Side-chain swaps in a minibinder against a bacterial DUF6935 domain-containing protein

Target sequence: MSIFDQMKSKAQSQLKTAARSAMQNLGNQKETFTFAALPESVDQMRALPEAAMDTPFKTAALTVCALCAFAADQAVGTELLNFLRGPRPLNGQDISFIKDRFRGGARSYIIFSYFAGATPENNYTPAQPYTVTISSDPHSYDEENYARLYVACGGADSPRPVKLRKKADGQWCLWEQYLLTDIRQPKANDPWA

Starting binder: VSRYEIFLELYEYLRERAPEAAARLFRGFDPDRADDPAAEDLFLEIYRRLRRFFDELDRRERR

Modelled complex:
């Protein structure tokens, strides 16, 4: 007998109405992460409370930090991204993609756009301390053992997704990130400004 | 209002009106476990069960 056969139609309608706001609130979560300094080594990242990676929100926030490190030093950034990726390190094609998006540092502003206060108008200069806002929506957990979360961004009209995958031990590892495309150029780079 | 408090309110509401559905949807839920780190997997599983349940209710109403 299905769950629905156990409920009268009136009870089903009343439950749906009463639960609507609660279900949206459960699906639409936000968490803000603050970093006094950005990690520049795996040891520094491991020292952060977020390095427990026991929620996908923590790993999403650390992904922004790792990409900042990549923009400054490819070898360090690769080590940090591999720490977050767990059993699935970057391959050469992955590294080439990230390197190309930053164009030798000319486009490092892309990743700084994910920190509070950074906008095209201030050439993506973040407020300090560095603050990242991660959110979920009602479909974030539709796929078992995966989370699709979003990172708030001052350089785009909508937040950008990051996908996390849960290991059997409960850690959430970086699966895919979509943070490095379609970010508006800073005012200083606009030839018509 | 915390995520735990929202789950508890939904659990109690459903238990009063459809106790067999509450038992199935909230299988494994312990209302006394507010901050257990292992509970995150259970909350996500219950959330997925609830999503499927309410999606089906929406489908049935369109008929």
């Amino acid at each position: 007998m299905s769950i629905f056969d156990q409920m009268k139609s009136k009870a089903q309608s009343q439950l749906k109405t009463a639960a609507r706001s609660a279900m949206q609130n459960l699906g639409n979560q936000k968490e803000t992460f603050t970093f006094a300094a950005l990690p520049e080594s795996v040891d520094q990242m491991r020292a952060l409370p977020e390095a427990a990676m026991d929620t996908p929100f923590k790993t999403a926030a650390l992904t922004v930090c790792a990409l900042c490190a990549f923009a400054a030093d490819q070898a360090v950034g690769t080590e940090l991204l591999n720490f977050l990726r767990g059993p699935r390190p970057l391959n050469g094609q992955d590294i080439s993609f990230i390197k190309d998006r930053f164009r030798g540092g000319a486009r490092s502003y892309i990743i700084f756009s994910y920190f509070a206060g950074a906008t095209p108008e201030n050439n993506y200069t973040p407020a300090q301390p560095y603050t990242v806002t991660i959110s979920s929506d009602p479909h974030s957990y539709d796929e078992e053992n995966y989370a699709r979360l979003y990172v708030a961004c001052g350089g785009a009209d909508s937040p950008r997704p990051v996908k996390l995958r849960k290991k059997a031990d409960g850690q959430w590892c970086l699966w895919e990130q979509y943070l490095l495309t379609d970010i508006r150029q800073p005012k200083a780079n606009d030839p018509w400004a | 209002v915390s995520r735990y408090e929202i789950f508890l309110e939904l659990y109690e509401y459903l238990r009063e009106r459809a106790p067999e559905a509450a038992a199935r949807l909230f299988r494994g839920f312990d209302p006394d476990r507010a901050d257990d780190p292992a509970a995150e997997d259970l909350f996500l599983e219950i959330y997925r069960r609830l999503r499927r349940f309410f999606d089906e209710l929406d489908r049935r109403e369109r008929r």

All structures and outcomes here were computed, and none was confirmed by experiment.

The first candidate swapped binder arginine 24 to isoleucine in helix 2 and phenylalanine 53 to tyrosine in helix 3. According to the prediction, this made the binder about equally good at holding the target. Neither version could be placed reliably on the target, so no contacts could be compared. The starting design stayed as the baseline.

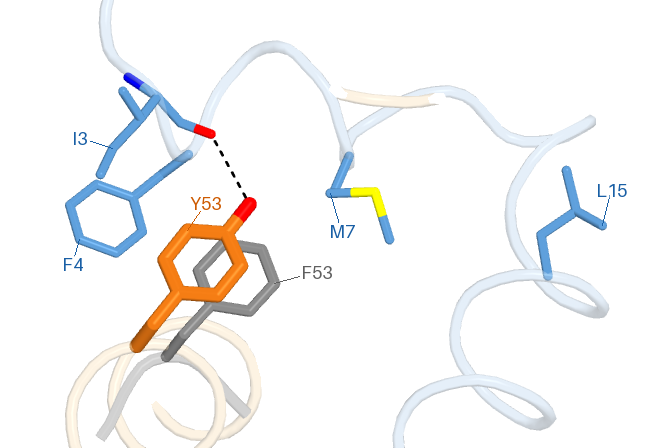
Phenylalanine 53 to tyrosine beside target Phe4, Met7 and Leu15, with the old side chain gray, the new one orange and target residues blue. Each close-up shows one of several predicted models, with close polar atoms joined by dashes; the text counts only contacts that most of the models share.

With leucine 57 to valine and glutamate 61 to leucine, both in helix 3, the binder underperformed the baseline in the prediction. Valine suits a helix less well than leucine, and the second swap removed a charge, but the docking was too uncertain to blame either. Both were dropped.

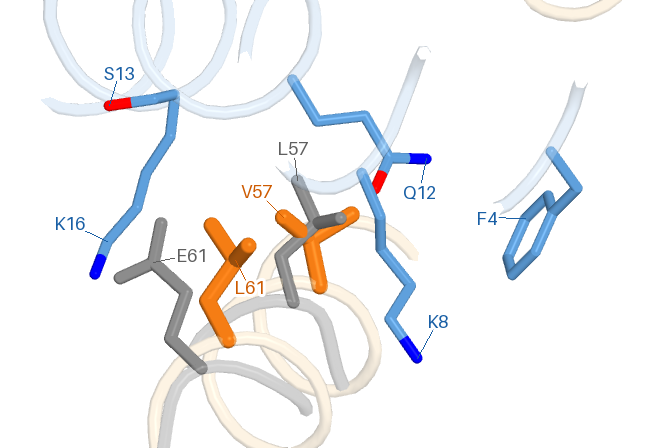
Leucine 57 to valine and glutamate 61 to leucine, with target Phe4, Lys8, Gln12 and Lys16.

Swapping arginine 24 and phenylalanine 53 both to leucine pushed predicted binding downward. As with isoleucine and tyrosine at these positions, no dependable binding arrangement emerged to explain the result, and the baseline stood.

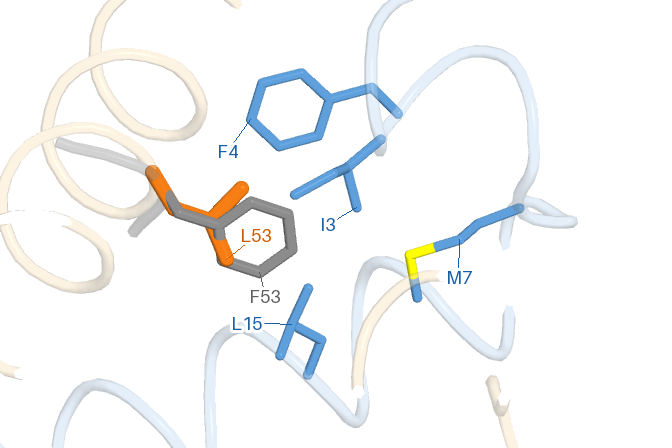
Phenylalanine 53 to leucine, with target Ile3, Phe4, Met7 and Leu15.

Tyrosine 13 to leucine in helix 1, together with arginine 51 to glutamate in helix 3, made the binder worse at holding the target in the model. The pair removed an aromatic ring and reversed a charge. With the binder's position still unresolved, the cause was unclear, and neither swap was kept.

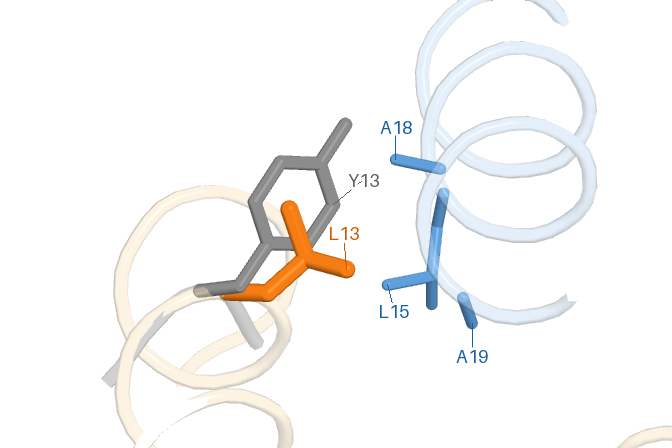
Tyrosine 13 to leucine near target Leu15, Ala18 and Ala19, with the old binder laid onto the new pose.

The candidate with arginine 60 to threonine and glutamate 61 to arginine fell short of the baseline in predicted binding. These swaps rearranged the charges at the end of helix 3 without giving the binder a definite site, so it was discarded.

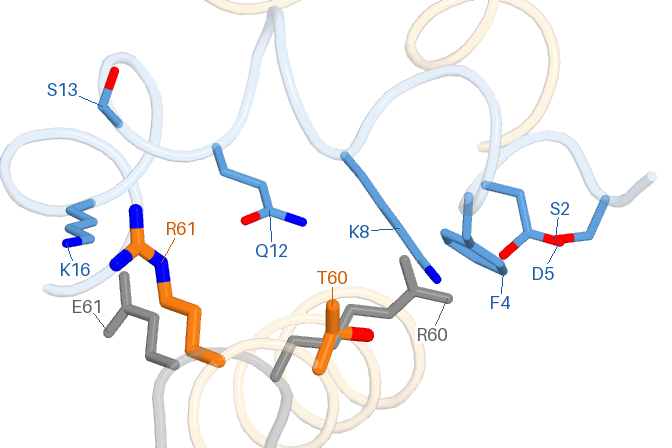
Arginine 60 to threonine and glutamate 61 to arginine, with target Asp5, Lys8, Gln12 and Lys16.

Changing arginine 51 and phenylalanine 53 both to leucine lowered computed binding. Each position had now appeared in other unsuccessful pairs, but neither had been changed alone, and there were still no trustworthy contacts. The baseline was unchanged.

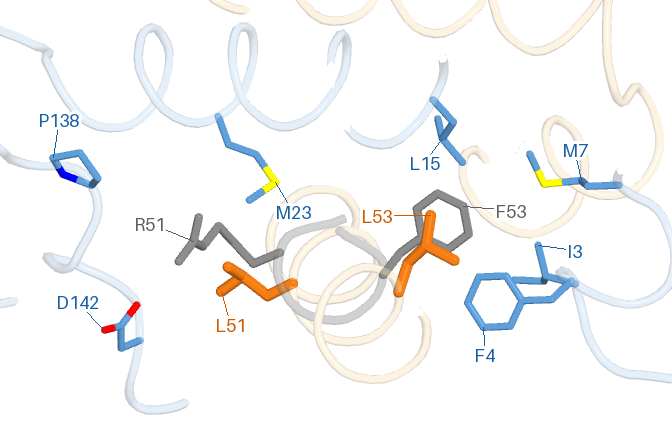
Arginine 51 and phenylalanine 53 to leucine, with target Phe4, Met7, Met23, Pro138 and Asp142.

Leucine 10 to phenylalanine in helix 1, with arginine 60 to tyrosine in helix 3, was predicted to weaken the binder's hold. The two added rings left its placement just as doubtful, and both were set aside.

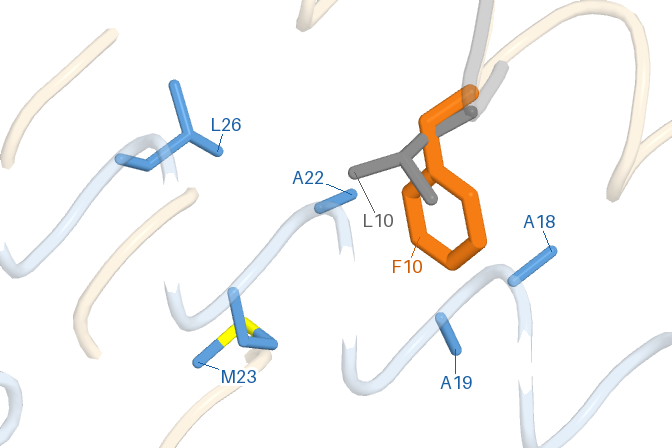
Leucine 10 to phenylalanine, with target Ala19, Ala22, Met23 and Leu26.

The binder carrying leucine 44 to glutamate and leucine 50 to methionine trailed the baseline in the prediction. Helix 3 had traded one hydrophobic side chain for a charge and another for a more flexible chain. Again there was no reliable interface to interpret, and the start remained the baseline.

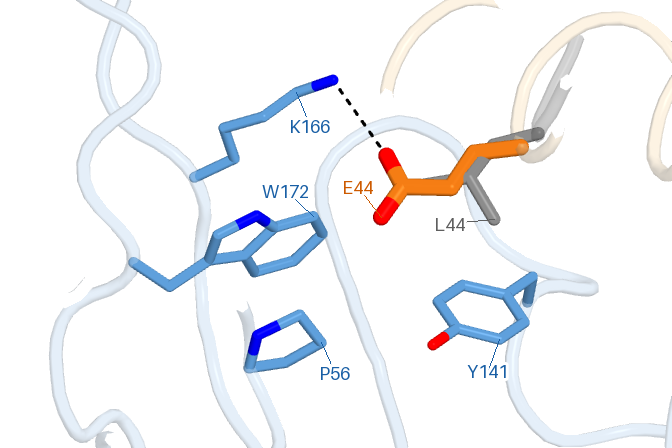
Leucine 44 to glutamate, with target Pro56, Tyr141, Lys166 and Trp172.

Glutamate 40 to phenylalanine and leucine 44 to valine, a turn apart in helix 3, drove predicted binding sharply upward. The binder now settled into a well-defined position. Its Phe40 nestled against target Thr55, Pro56, Phe57, Tyr141 and Trp172, and its Val44 also leaned on Tyr141. That patch is rich in rings and would plausibly welcome a phenyl group over a carboxylate, which is costly to bury. The smaller valine may have left room for the target's tyrosine, although the swaps were never separated. This candidate became the baseline.

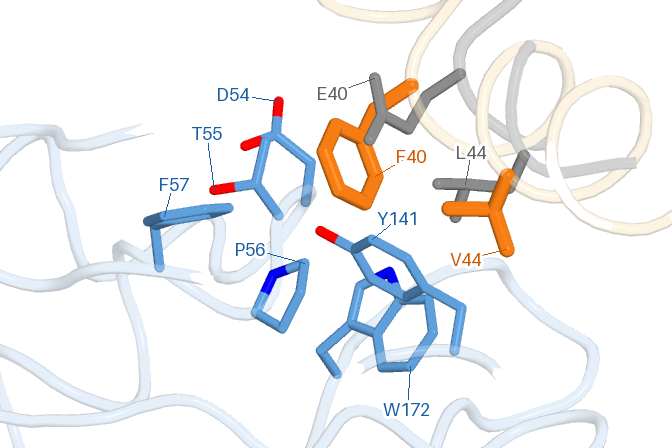
Glutamate 40 to phenylalanine and leucine 44 to valine, with target Thr55, Pro56, Phe57, Tyr141 and Trp172.

According to the model, leucine 10 to valine with arginine 48 to histidine made the binder much worse at holding the target. In helix 1, binder Leu10 had touched target Ala19 and Ala22, while valine reached only Ala22. In helix 3, binder Arg48 had hydrogen-bonded to the backbone of target Tyr141 and Asp142 and lain against Glu144. Histidine kept the bond to Tyr141 and still touched Asp142, but lost the other bond and the Glu144 contact.

Both replacements were shorter, and a mostly neutral histidine probably suited this acidic loop less well than arginine. Binder Ile6 also lost target Ala22. A new salt bridge from binder Asp58 to target Lys16 evidently did not compensate, and the candidate was dropped.

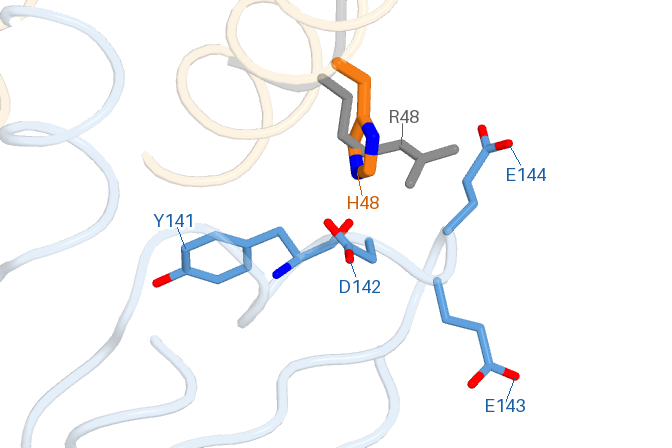
Arginine 48 to histidine, with target Tyr141, Asp142, Glu143 and Glu144.

The candidate with arginine 17 to leucine at the end of helix 1 and alanine 18 to tyrosine in the following loop outbound the baseline by a wide predicted margin. Binder Arg17 had touched target Leu15 and made a backbone hydrogen bond to Gln12. Leu17 instead rested against Gln12, Leu15 and Lys16. A leucine could suit this spot by covering nonpolar carbon without bringing a positive charge near the lysine. Binder Ala18 had only grazed target Gln6, Met7 and Leu15, and Tyr18 only grazed Lys16, so its contacts explained little.

The wider interface shifted too. Binder Leu10 gained target Met23, Tyr13 gained Ala19, and Glu16 gained Leu15. Meanwhile binder Leu14 left target Leu15, Asp41 lost a hydrogen bond to Trp172, and Arg48 lost its nonpolar contact with Tyr141. The improvement may have come from helix 1 seating better as a whole. Both swaps joined the baseline.

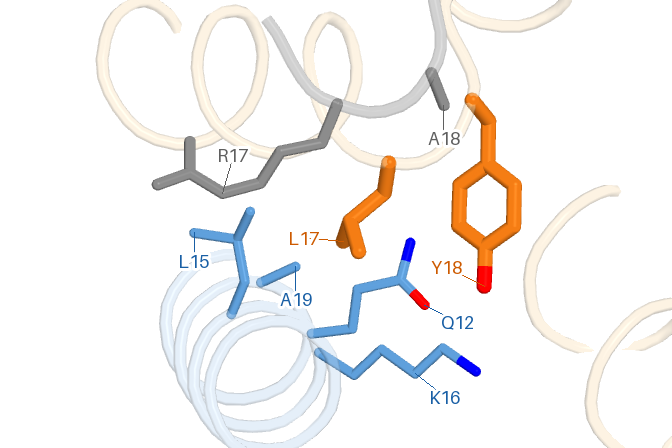
Arginine 17 to leucine and alanine 18 to tyrosine near target Gln12, Leu15 and Lys16, with the old binder laid onto the new pose.

Isoleucine 6 to asparagine and leucine 10 to valine, both in helix 1, sent predicted binding down. Binder Ile6 had covered target Ala22, Asn25 and Leu26, whereas the polar asparagine retained only Leu26. Val10 touched Ala22 and Leu26 but gave up Leu10's contacts with Ala19 and Met23. Binder Glu9 picked up target Ala22, and Arg51 lost its hydrogen bond to His139. Valine at 10 had now lost Ala19 in two weaker candidates, which suggested that leucine's reach mattered, though a second swap was present each time. The baseline stayed.

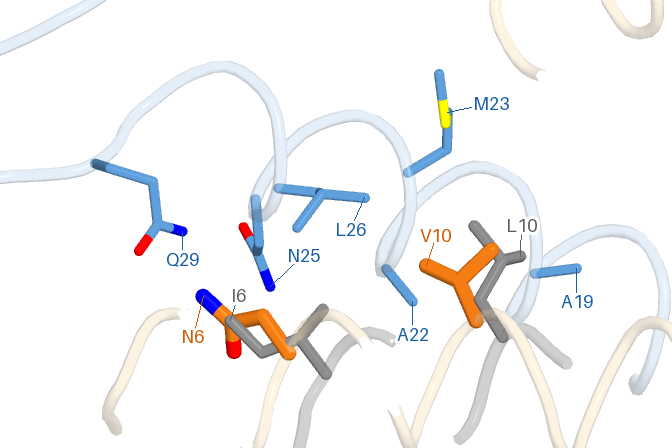
Isoleucine 6 to asparagine and leucine 10 to valine, with target Ala19, Ala22, Met23, Asn25 and Leu26.

Leucine 57 to phenylalanine and aspartate 58 to serine, late in helix 3, left the binder with a far weaker modelled hold. Binder Leu57 had only brushed target Arg20, and Phe57 lay against Lys16 instead. Asp58 had formed a salt bridge with Arg20, but the short, uncharged serine made no lasting contact.

Helix 1 also shifted, losing the contacts with target Met23, Ala19 and Leu15 that it had gained in the current baseline, while making others with Ala11, Leu15 and Leu26. The missing charge pair, the bulkier ring or both could have unsettled the fit. Neither swap was retained.

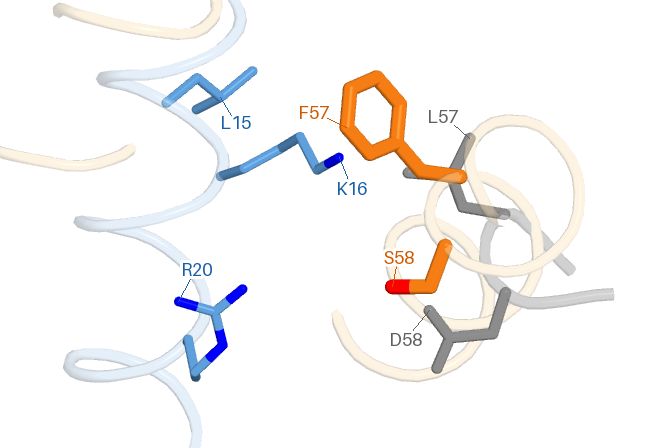
Leucine 57 to phenylalanine and aspartate 58 to serine, with target Leu15, Lys16 and Arg20.

With phenylalanine 7 to isoleucine in helix 1 and phenylalanine 54 to lysine in helix 3, the binder fell far below the baseline in predicted binding. Position 7 touched target Leu26 either way. Binder Phe54 had spread across target Ala19, Arg20 and Met23, while lysine lost Ala19 and put its positive charge close to Arg20. Binder Leu10 also slid from target Ala19, Ala22 and Met23 to Ala18. Charge repulsion and lost hydrophobic cover were a plausible explanation, although position 7 could have contributed. The candidate was rejected.

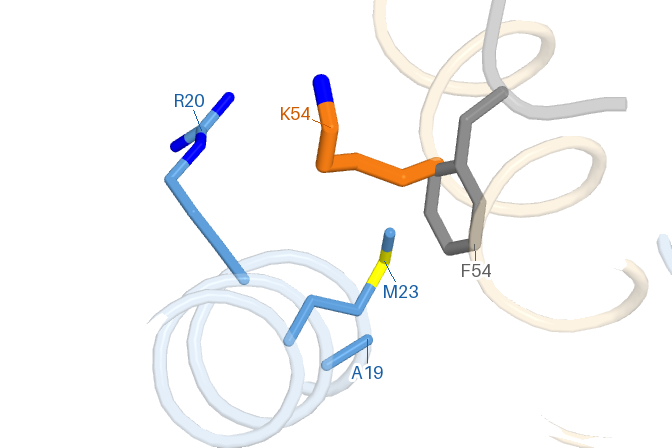
Phenylalanine 54 to lysine, with target Ala19, Arg20 and Met23.

Arginine 3 to lysine and tyrosine 13 to tryptophan, both in helix 1, pushed computed binding steeply downward. Binder Arg3 had formed a salt bridge with target Glu31. Lysine kept the charge but lost the bridge, touching Gln29 instead. Tyr13 had lain over target Leu15, Ala18 and Ala19, and the larger tryptophan traded Leu15 for Ala22.

Binder Tyr18 and Asp41 gained polar contacts with target Lys16 and Lys166, respectively, while Ile6 lost Asn25 and Phe43 lost Tyr141. Even these conservative swaps seemed to disturb a fit that depended on side-chain length and shape, and the baseline was kept.

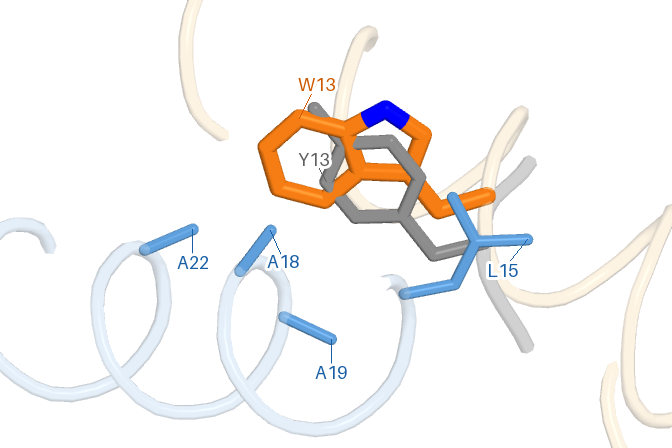
Tyrosine 13 to tryptophan, with target Leu15, Ala18, Ala19 and Ala22.

The best design therefore carried glutamate 40 to phenylalanine, leucine 44 to valine, arginine 17 to leucine and alanine 18 to tyrosine. It had a confidently modelled interface and far better predicted binding than the start.

Final binder: VSRYEIFLELYEYLRELYPEAAARLFRGFDPDRADDPAAFDLFVEIYRRLRRFFDELDRRERR

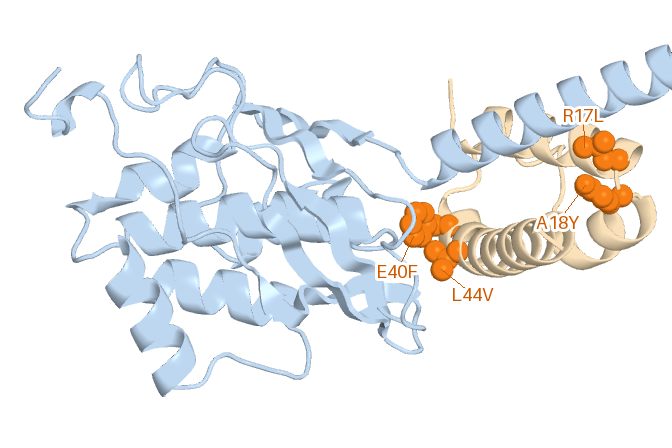
The whole final complex, with the target pale blue, the binder pale orange and the side chains that differ from the start as orange spheres.

For this target, the predictions favor hydrophobic cover in two places. The patch around target Pro56, Phe57, Tyr141 and Trp172 suits an aromatic at binder position 40, with Phe43 and a compact Val44 alongside. The helical stretch from target Gln12 to Gly27 suits binder Ile6, Phe7, Leu10, Tyr13 and Leu17 from helix 1, plus Tyr47, Leu50 and Phe54 from helix 3.

Around these, the predictions favor matched charges: binder Arg48 and Arg51 at the target's acidic loop from Pro138 to Glu144, Arg3 at Glu31, and Asp58 and Glu61 at Arg20. They argue against smaller or polar residues at 6 and 10, tryptophan at 13, shortening Arg3 or Arg48, removing the acid at 58, and placing a positive charge beside target Arg20. Since every swap came in a pair, each single-position preference remains an inference.